# Side-chain replacements in a minibinder against glutathione S-transferase

The target was a bacterial glutathione S-transferase.

Target sequence: MLKLYYAPGACSTASHIGLEESGAKYEAQALSFAKAEQKTPEYLKINPRGRVPALVVEEGTIVENTAILNYIAAKYAPQLMPKDPVQHARAISLMAWFSNTVHPAFTHINRPERFASDVSVHEALKATGRENFFAALKEIDGLLAGKQWIMGDQFTVVDGYALVFYGWGKRIGLPMQELQNYTRWKDRMLARPAVKRVVEREQSILLTP

Starting binder sequence: SNLSELEKEREKTLEKYDKTEKKRKKVFKEFIEFKRKYGGNGEFAKKFKEYTSLIMKLELQLMEYLDLLQ

Backbone model:
Amino acid sequence: MLKLYYAPGACSTASHIGLEESGAKYEAQALSFAKAEQKTPEYLKINPRGRVPALVVEEGTIVENTAILNYIAAKYAPQLMPKDPVQHARAISLMAWFSNTVHPAFTHINRPERFASDVSVHEALKATGRENFFAALKEIDGLLAGKQWIMGDQFTVVDGYALVFYGWGKRIGLPMQELQNYTRWKDRMLARPAVKRVVEREQSILLTP
Amino acid sequence: SNLSELEKEREKTLEKYDKTEKKRKKVFKEFIEFKRKYGGNGEFAKKFKEYTSLIMKLELQLMEYLDLLQ
Repeated sequence: MLKLYYAPGACSTASHIGLEESGAKYEAQALSFAKAEQKTPEYLKINPRGRVPALVVEEGTIVENTAILNYIAAKYAPQLMPKDPVQHARAISLMAWFSNTVHPAFTHINRPERFASDVSVHEALKATGRENFFAALKEIDGLLAGKQWIMGDQFTVVDGYALVFYGWGKRIGLPMQELQNYTRWKDRMLARPAVKRVVEREQSILLTP
Repeated sequence: SNLSELEKEREKTLEKYDKTEKKRKKVFKEFIEFKRKYGGNGEFAKKFKEYTSLIMKLELQLMEYLDLLQ
């Protein structure tokens, strides 16, 4: 039995897409951040870090998009990760960069208090975060130049992760249409039945222009 | 009282969040049904713009309320 804990529009959308694309049978449970459901004693028993995504498998809980996505591909859908060792390492490298650089740049925008308790510097943190986040999106746009998917000709779990950041850029009003490769790729992602099912289920702004 | 001033403000914000979230869910559902039913005519372009603008407005309101709740 597989169970994914997620929140609509959070980074957990990457793992949600990965599961749907894998064809594995799974349950998905949305958590409300507004109600602080990720901080309840009940959820903290599942994931002590109080975050999503969390994937419950027979052997316990797997946390972090990169780990969850690699697990999904390894156990249920090997076609969703490169078989070649160098290309597999490059897929992991991209996902590590997503988690340690792209995501934290966005977190400076929406959670500046995690980086400084002094409220007087929060606007400066948000401004730098916005600049760094958009620079990362431009880098993703460049990686997509001349490619069908972010790893090249093979659709992988990395594509679902990259889609998260397109949605976040749109949410905060960045000029995402200027990123032409990323935008064409986003439309291609939304044409995939599994991706469409997840974004509709989450009622994602990715379905708006 | 048992309710602090901060707790009362949090409750008010949660009520605004819940009301806005319900509206966004409804508008989004109508948007999806509209796309399925009317895709490809001139009326589509006008209503599509109206739906997508409203969805984005509601999304921004939810983000603002969520920031206050945290």

All structures here were predicted, and each effect on binding was computed from the modelled interface rather than measured.

## Trial 1: Ile32Leu + Glu59Tyr

Ile32Leu + Glu59Tyr underperformed the starting design in silico. Binder Ile32, in helix 1, had only grazed target Leu207, while Glu59, in helix 2, had lain against target Ile205 and formed a salt bridge with Arg171. The variant could not be placed reliably, so its contacts offered no explanation. The starting design remained the reference, the best so far.

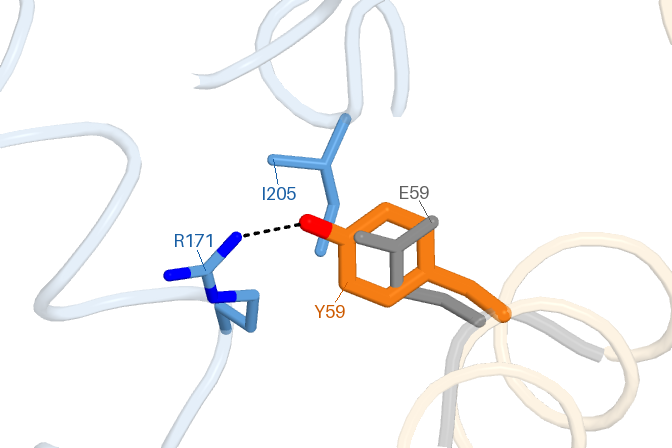
Glu59Tyr near target Arg171 and Ile205, with the old side chain gray, the new one orange and target residues blue. Here and below, any dashes link polar atoms that lie close in one sampled model; only those that persist from model to model count as bonds in the text.

## Trial 2: Arg10Tyr + Lys35Asn + Met56Tyr + Glu59Ala

Arg10Tyr + Lys35Asn + Met56Tyr + Glu59Ala ranked far below the reference. Binder Arg10 and Lys35 had been marginal to the interface, but Met56 and Glu59 had both covered target Ile205. A rigid ring beside a very short alanine may have fitted that surface badly, although no dependable pose emerged to show it.

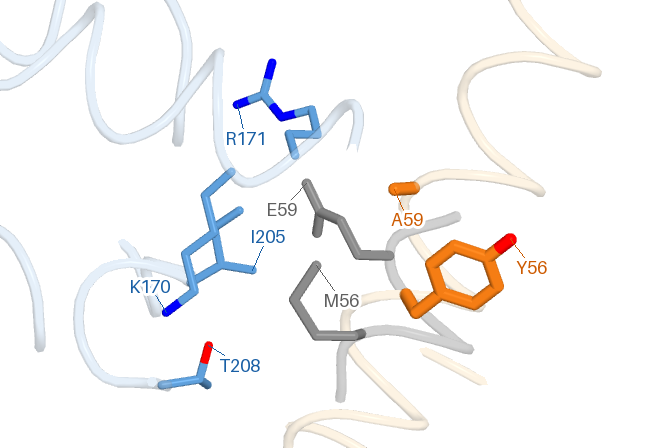
Met56Tyr + Glu59Ala laid onto the reference pose, with target Lys170, Arg171, Ile205 and Thr208.

## Trial 3: Glu43Lys + Glu59Tyr

The predicted effect of Glu43Lys + Glu59Tyr was positive, and this variant became the reference. Binder position 43, in the loop, made no lasting contact with either side chain. Tyr59 gave up the salt bridge but still lay against target Arg171 and Ile205, plausibly because an aromatic ring suits both an arginine and a hydrocarbon side chain. Elsewhere, binder Arg24 gained a hydrogen bond to target Gln203, while Leu14 left target Ala34 and Phe28 left Ser204. Neither replacement could take sole credit, especially as Tyr59 had fared differently in trial 1.

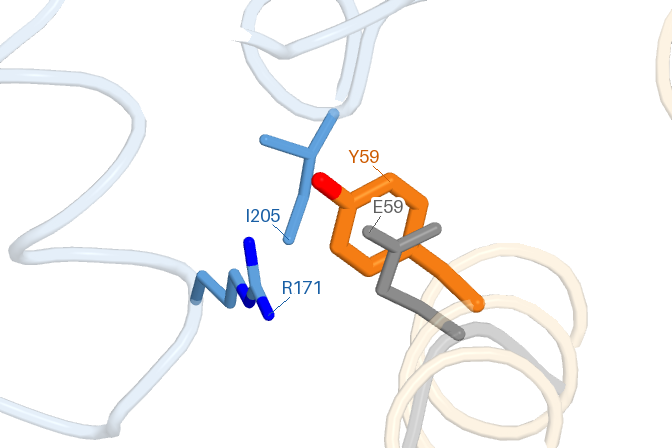
Glu59Tyr beside target Arg171 and Ile205.

## Trial 4: Arg24Tyr + Arg36Tyr + Lys49Asn + Thr52Ala

Arg24Tyr + Arg36Tyr + Lys49Asn + Thr52Ala gave a much better predicted binder and was carried forward as the reference. In helix 1, Tyr36 leaned on target Glu200 and hydrogen-bonded to it, where Arg36 had found no stable partner. Tyr24 bonded to the backbone of target Gln203, a residue Arg24 had also engaged. In helix 2, Ala52 kept the threonine's contacts with target Thr208 and Pro209, and Asn49 just brushed Pro209.

Binder Leu14 also returned to target Ala34, and Lys25 to Gln203. A new anchor on Glu200 and a closer fit around the small alanine may both have helped, but their contributions were not separated.

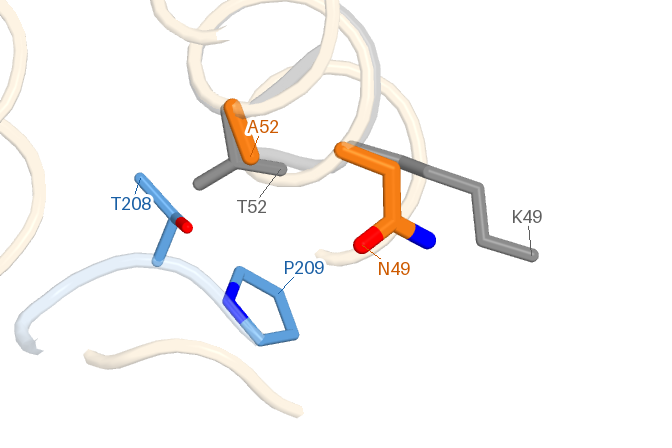
Thr52Ala + Lys49Asn near target Thr208 and Pro209.

## Trial 5: Phe28Leu + Ile32Thr + Lys35His + Tyr36Leu

Phe28Leu + Ile32Thr + Lys35His + Tyr36Leu ranked far worse. Binder Ile32 and Tyr36 had both rested on target Glu200, and neither Thr32 nor Leu36 did. Leu28 retained target Gln203 and Leu207 but lost Ser204, and His35 made no steady contact. The binder shifted, taking Phe31 off target Leu207 and Ala52 off Pro209. Thinning this face of helix 1 probably removed support for the whole pose.

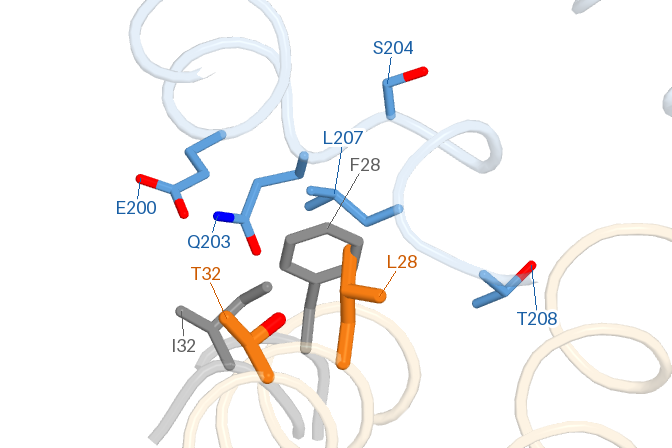
Phe28Leu + Ile32Thr with target Glu200, Gln203, Ser204, Leu207 and Thr208.

## Trial 6: Tyr24Phe + Phe48Asn + Met63Tyr + Leu66Thr

Tyr24Phe + Phe48Asn + Met63Tyr + Leu66Thr was a poorer predicted binder. Lacking the hydroxyl, binder Phe24 touched target Gln203 without bonding to its backbone, and neighboring Lys25 let go of Gln203. Asn48 hardly reached target Pro209, and Leu14 left Ala34. Tyr63 kept target Arg171, Thr66 kept Phe33 and Ala34, and binder Asp18 gained a salt bridge to target Lys35. The weakened hold on Gln203 was one plausible cause.

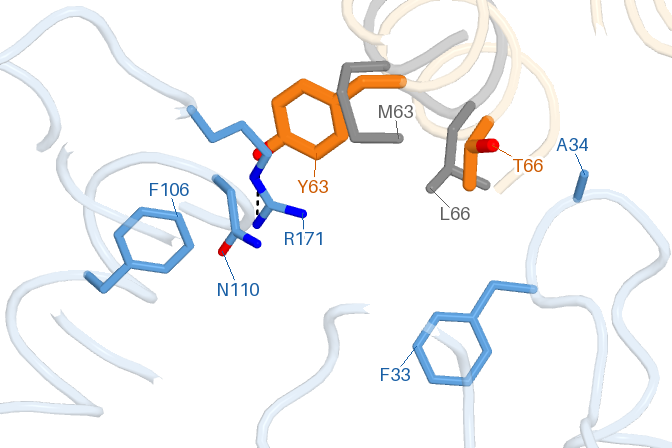
Leu66Thr + Met63Tyr with target Phe33, Ala34, Phe106, Asn110 and Arg171.

## Trial 7: Ile32Leu + Glu50Gly

Ile32Leu + Glu50Gly ranked about level with the reference and was not kept. Binder Leu32 sat against target Glu200 as its isomer had, and position 50 stayed clear of the interface. Either hydrophobic shape seemed acceptable at 32 in this background, which left trial 1 unexplained.

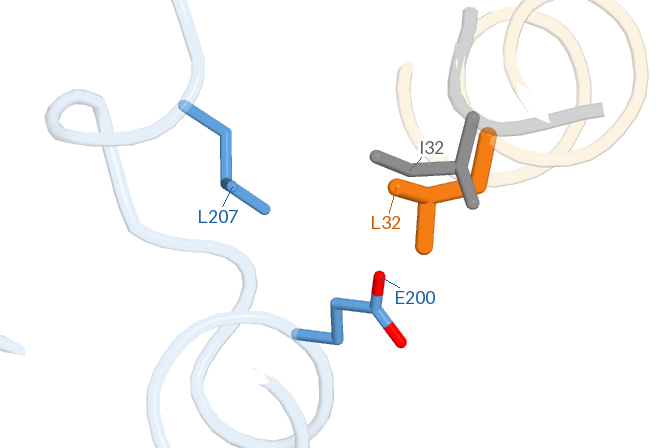
Ile32Leu near target Glu200 and Leu207.

## Trial 8: Tyr17Arg + Tyr36Ile

For Tyr17Arg + Tyr36Ile, the predicted effect was negative. Binder Arg17 preserved the contact with target Ala34, but Ile36, shorter than tyrosine and unable to donate a side-chain hydrogen bond, lost Glu200. Binder Leu14 also left target Ala34, and Lys25 lost its backbone hydrogen bond to Gln203. As in trial 5, the result suggested that Tyr36 mattered, without isolating it.

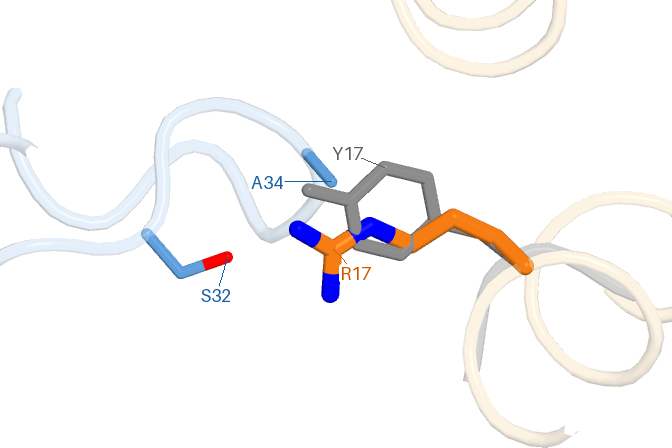
Tyr17Arg near target Ser32 and Ala34.

## Trial 9: Tyr59Phe + Gln70Ser

Tyr59Phe + Gln70Ser made little difference in silico, and the reference stood. Binder Phe59 covered target Arg171 and Ile205 as tyrosine had, suggesting that the hydroxyl added little. At the binder's C-terminus, Ser70 lost the glutamine's hydrogen bond to target Arg111, apparently at little cost.

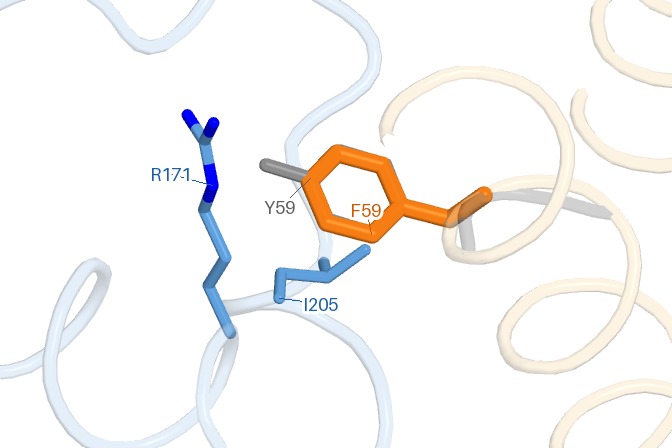
Tyr59Phe beside target Arg171 and Ile205.

## Trial 10: Leu14Val + Phe28Leu + Ala52Val + Tyr59Phe

Leu14Val + Phe28Leu + Ala52Val + Tyr59Phe underperformed by a wide margin in silico. No trustworthy pose was found. Since binder Phe59 had been tolerated, suspicion fell on the others: Val14 offered less reach toward target Ala34, Leu28 removed the ring spanning Gln203, Ser204 and Leu207, and Val52 added bulk beside Thr208 and Pro209.

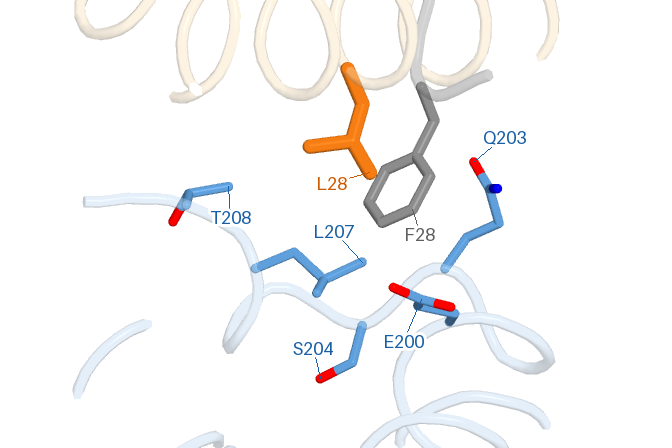
Phe28Leu with target Glu200, Gln203, Ser204, Leu207 and Thr208.

## Trial 11: Phe31Val + Phe48Val + Met63Asp + Gln70Lys

Phe31Val + Phe48Val + Met63Asp + Gln70Lys ranked much lower than the reference. Binder Val31 no longer reached target Leu207 or Thr208, and Val48 only skimmed Pro209. Asp63 formed a salt bridge with target Arg171, Lys70 traded Arg111 for a salt bridge with Glu113, and binder Lys35 bonded to the backbone of target Leu207. These polar gains, which must compete with water, seemingly could not make up for the lost hydrophobic contact.

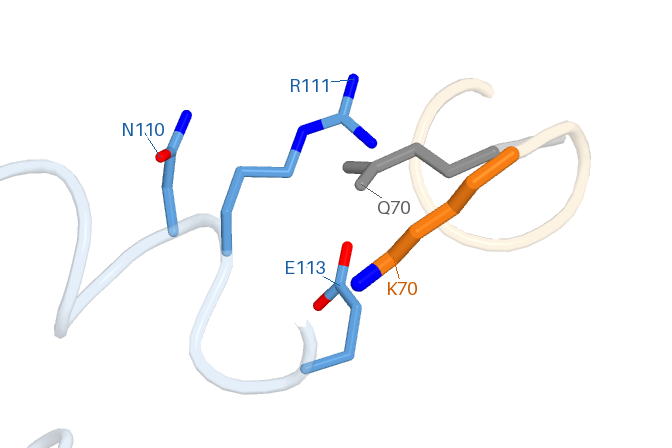
Gln70Lys near target Asn110, Arg111 and Glu113.

## Trial 12: Tyr17Met + Tyr36Leu + Phe48Leu + Leu69Asp

The predicted effect of Tyr17Met + Tyr36Leu + Phe48Leu + Leu69Asp was strongly negative. Binder Met17 still touched target Ala34, but Asp69, a charge where leucine had met that methyl group, did not, and Leu14 also withdrew. Leu36 lost target Glu200 and Leu48 lost Pro209. The pose moved, bringing binder Phe31 onto target Pro209 and binder Lys35 to the backbone of Leu207. Loosening both ends of the interface together was the likely problem.

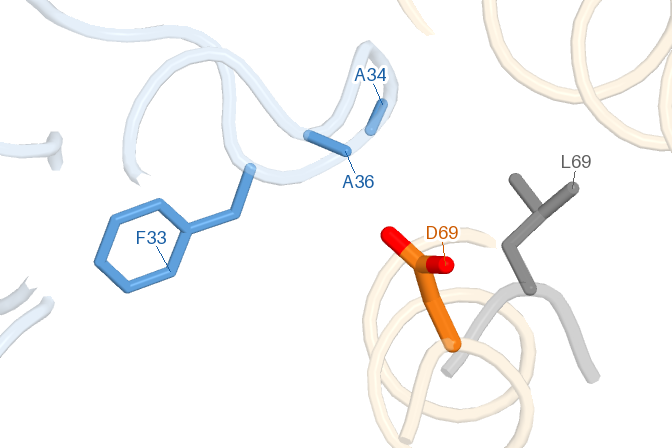
Leu69Asp near target Phe33, Ala34 and Ala36.

## Trial 13: Phe28Tyr + Phe48Ser

Phe28Tyr + Phe48Ser left the ranking essentially unchanged and was not adopted. Binder Tyr28 stayed on target Gln203 and Ser204, giving up Leu207 but adding a hydrogen bond to the Ser204 backbone. Ser48 fell out of contact. Either Phe48 contributed little or the new bond offset its loss, so it could not simply be blamed for trials 6, 11 and 12.

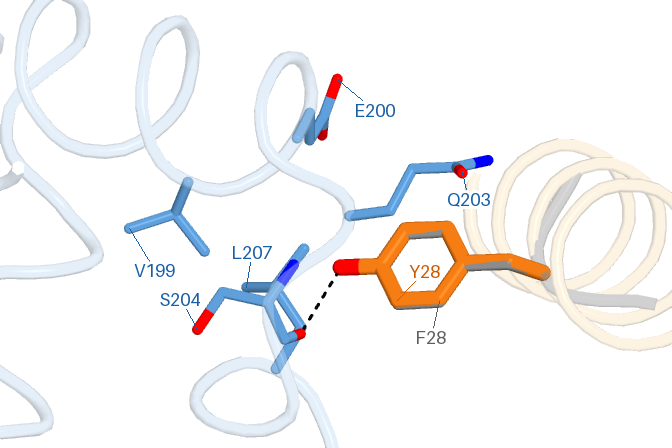
Phe28Tyr with target Val199, Glu200, Gln203, Ser204 and Leu207.

## Trial 14: Phe31Asp + Ala52Leu

Phe31Asp + Ala52Leu was a far poorer predicted binder. The complex could not be modelled with confidence. Binder Phe31 had covered target Leu207 and Thr208, a poor setting for a carboxylate, while leucine may have been too large where Ala52 had met Thr208 and Pro209. Either change could have been enough.

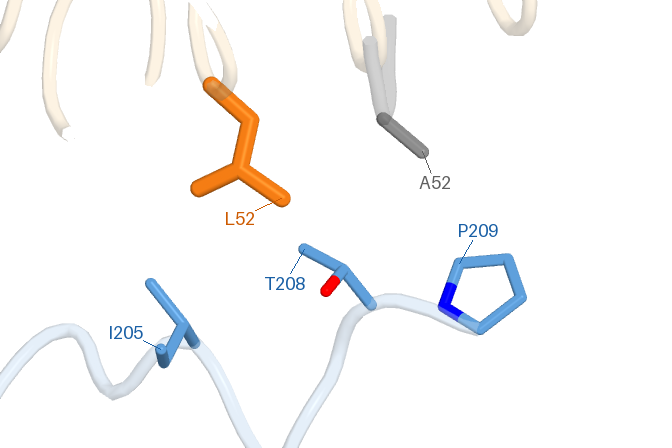
Ala52Leu laid onto the reference pose, with target Ile205, Thr208 and Pro209.

## Trial 15: Lys29Leu + Lys35Met + Ile55Asn + Met56Lys

Lys29Leu + Lys35Met + Ile55Asn + Met56Lys ranked far lower. The binder's two lysines had been peripheral, whereas Ile55 had rested on target Thr208 and Met56 on Ile205. Making both hydrophobic residues polar probably undermined the hold of helix 2, though there was no credible pose to inspect.

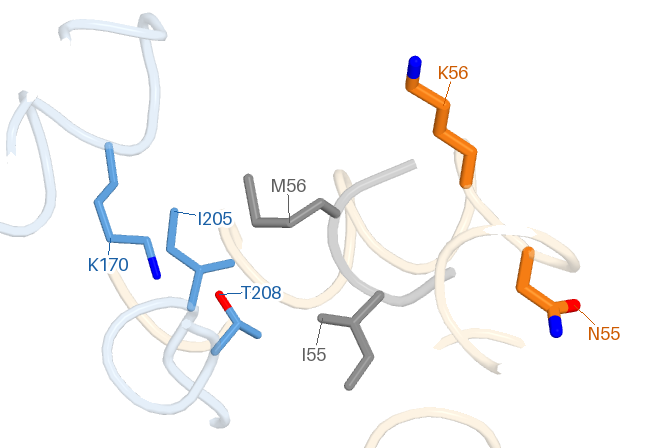
Met56Lys + Ile55Asn laid onto the reference pose, with target Lys170, Ile205 and Thr208.

## Trial 16: Asp18Gln + Ile32Val + Ile55Arg + Tyr59Glu

Asp18Gln + Ile32Val + Ile55Arg + Tyr59Glu heavily underperformed the reference in silico. Its placement was again uncertain. Binder Asp18 had scarcely met target Lys35, and Val32 shortened the side chain facing Glu200. Glu59 had been compatible with the starting pose, so the long, charged Arg55, replacing isoleucine against target Thr208, seemed the likelier disruption, alone or in combination.

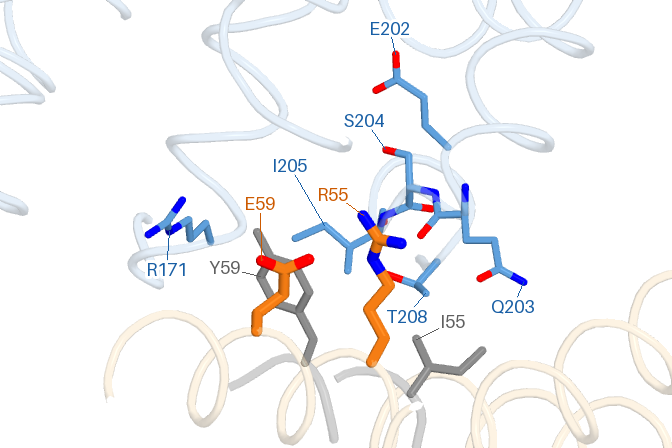
Ile55Arg + Tyr59Glu laid onto the reference pose, with target Arg171, Glu202, Gln203, Ser204, Ile205 and Thr208.

## The final design

The best design overall came from trial 4 and carried Arg24Tyr + Arg36Tyr + Glu43Lys + Lys49Asn + Thr52Ala + Glu59Tyr. It ranked far above the starting design, and its interface was predicted with confidence.

Final binder sequence: SNLSELEKEREKTLEKYDKTEKKYKKVFKEFIEFKYKYGGNGKFAKKFNEYASLIMKLYLQLMEYLDLLQ

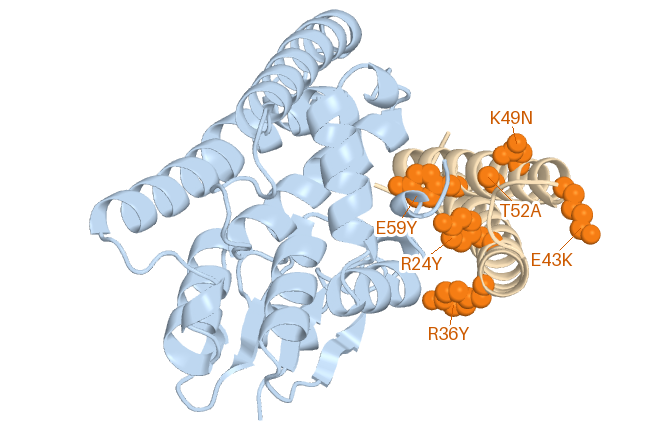
The final complex, with the target pale blue, the binder pale orange and side chains that differ from the start as orange spheres.

## What the target wanted from a binder

The predictions favored a largely hydrophobic hold on the target's C-terminal stretch, from Glu200 to Pro209, though the evidence came from combined replacements. On binder helix 1, that meant aromatic rings at 28 and 31 over target Gln203, Ser204, Leu207 and Thr208, and isoleucine or leucine at 32. Tyrosines at 24 and 36 supplied hydrogen bonds to the target's Gln203 backbone and Glu200.

On helix 2, they favored a small residue at 52, hydrophobic Ile55 and Met56 against target Thr208 and Ile205, and tyrosine or phenylalanine at 59 against Arg171 and Ile205. Binder Leu14, Tyr17, Leu66 and Leu69 formed a second patch around target Ala34, while positions 48, 50 and 70 appeared more forgiving.

The changes to avoid, judging by the lower-ranked variants, were aliphatic residues at 28 or 36, loss of the ring at 31, valine or leucine at 52, and polar or charged residues at 55, 56 or 69. Extra salt bridges did not rescue predicted binding when hydrophobic contacts were lost.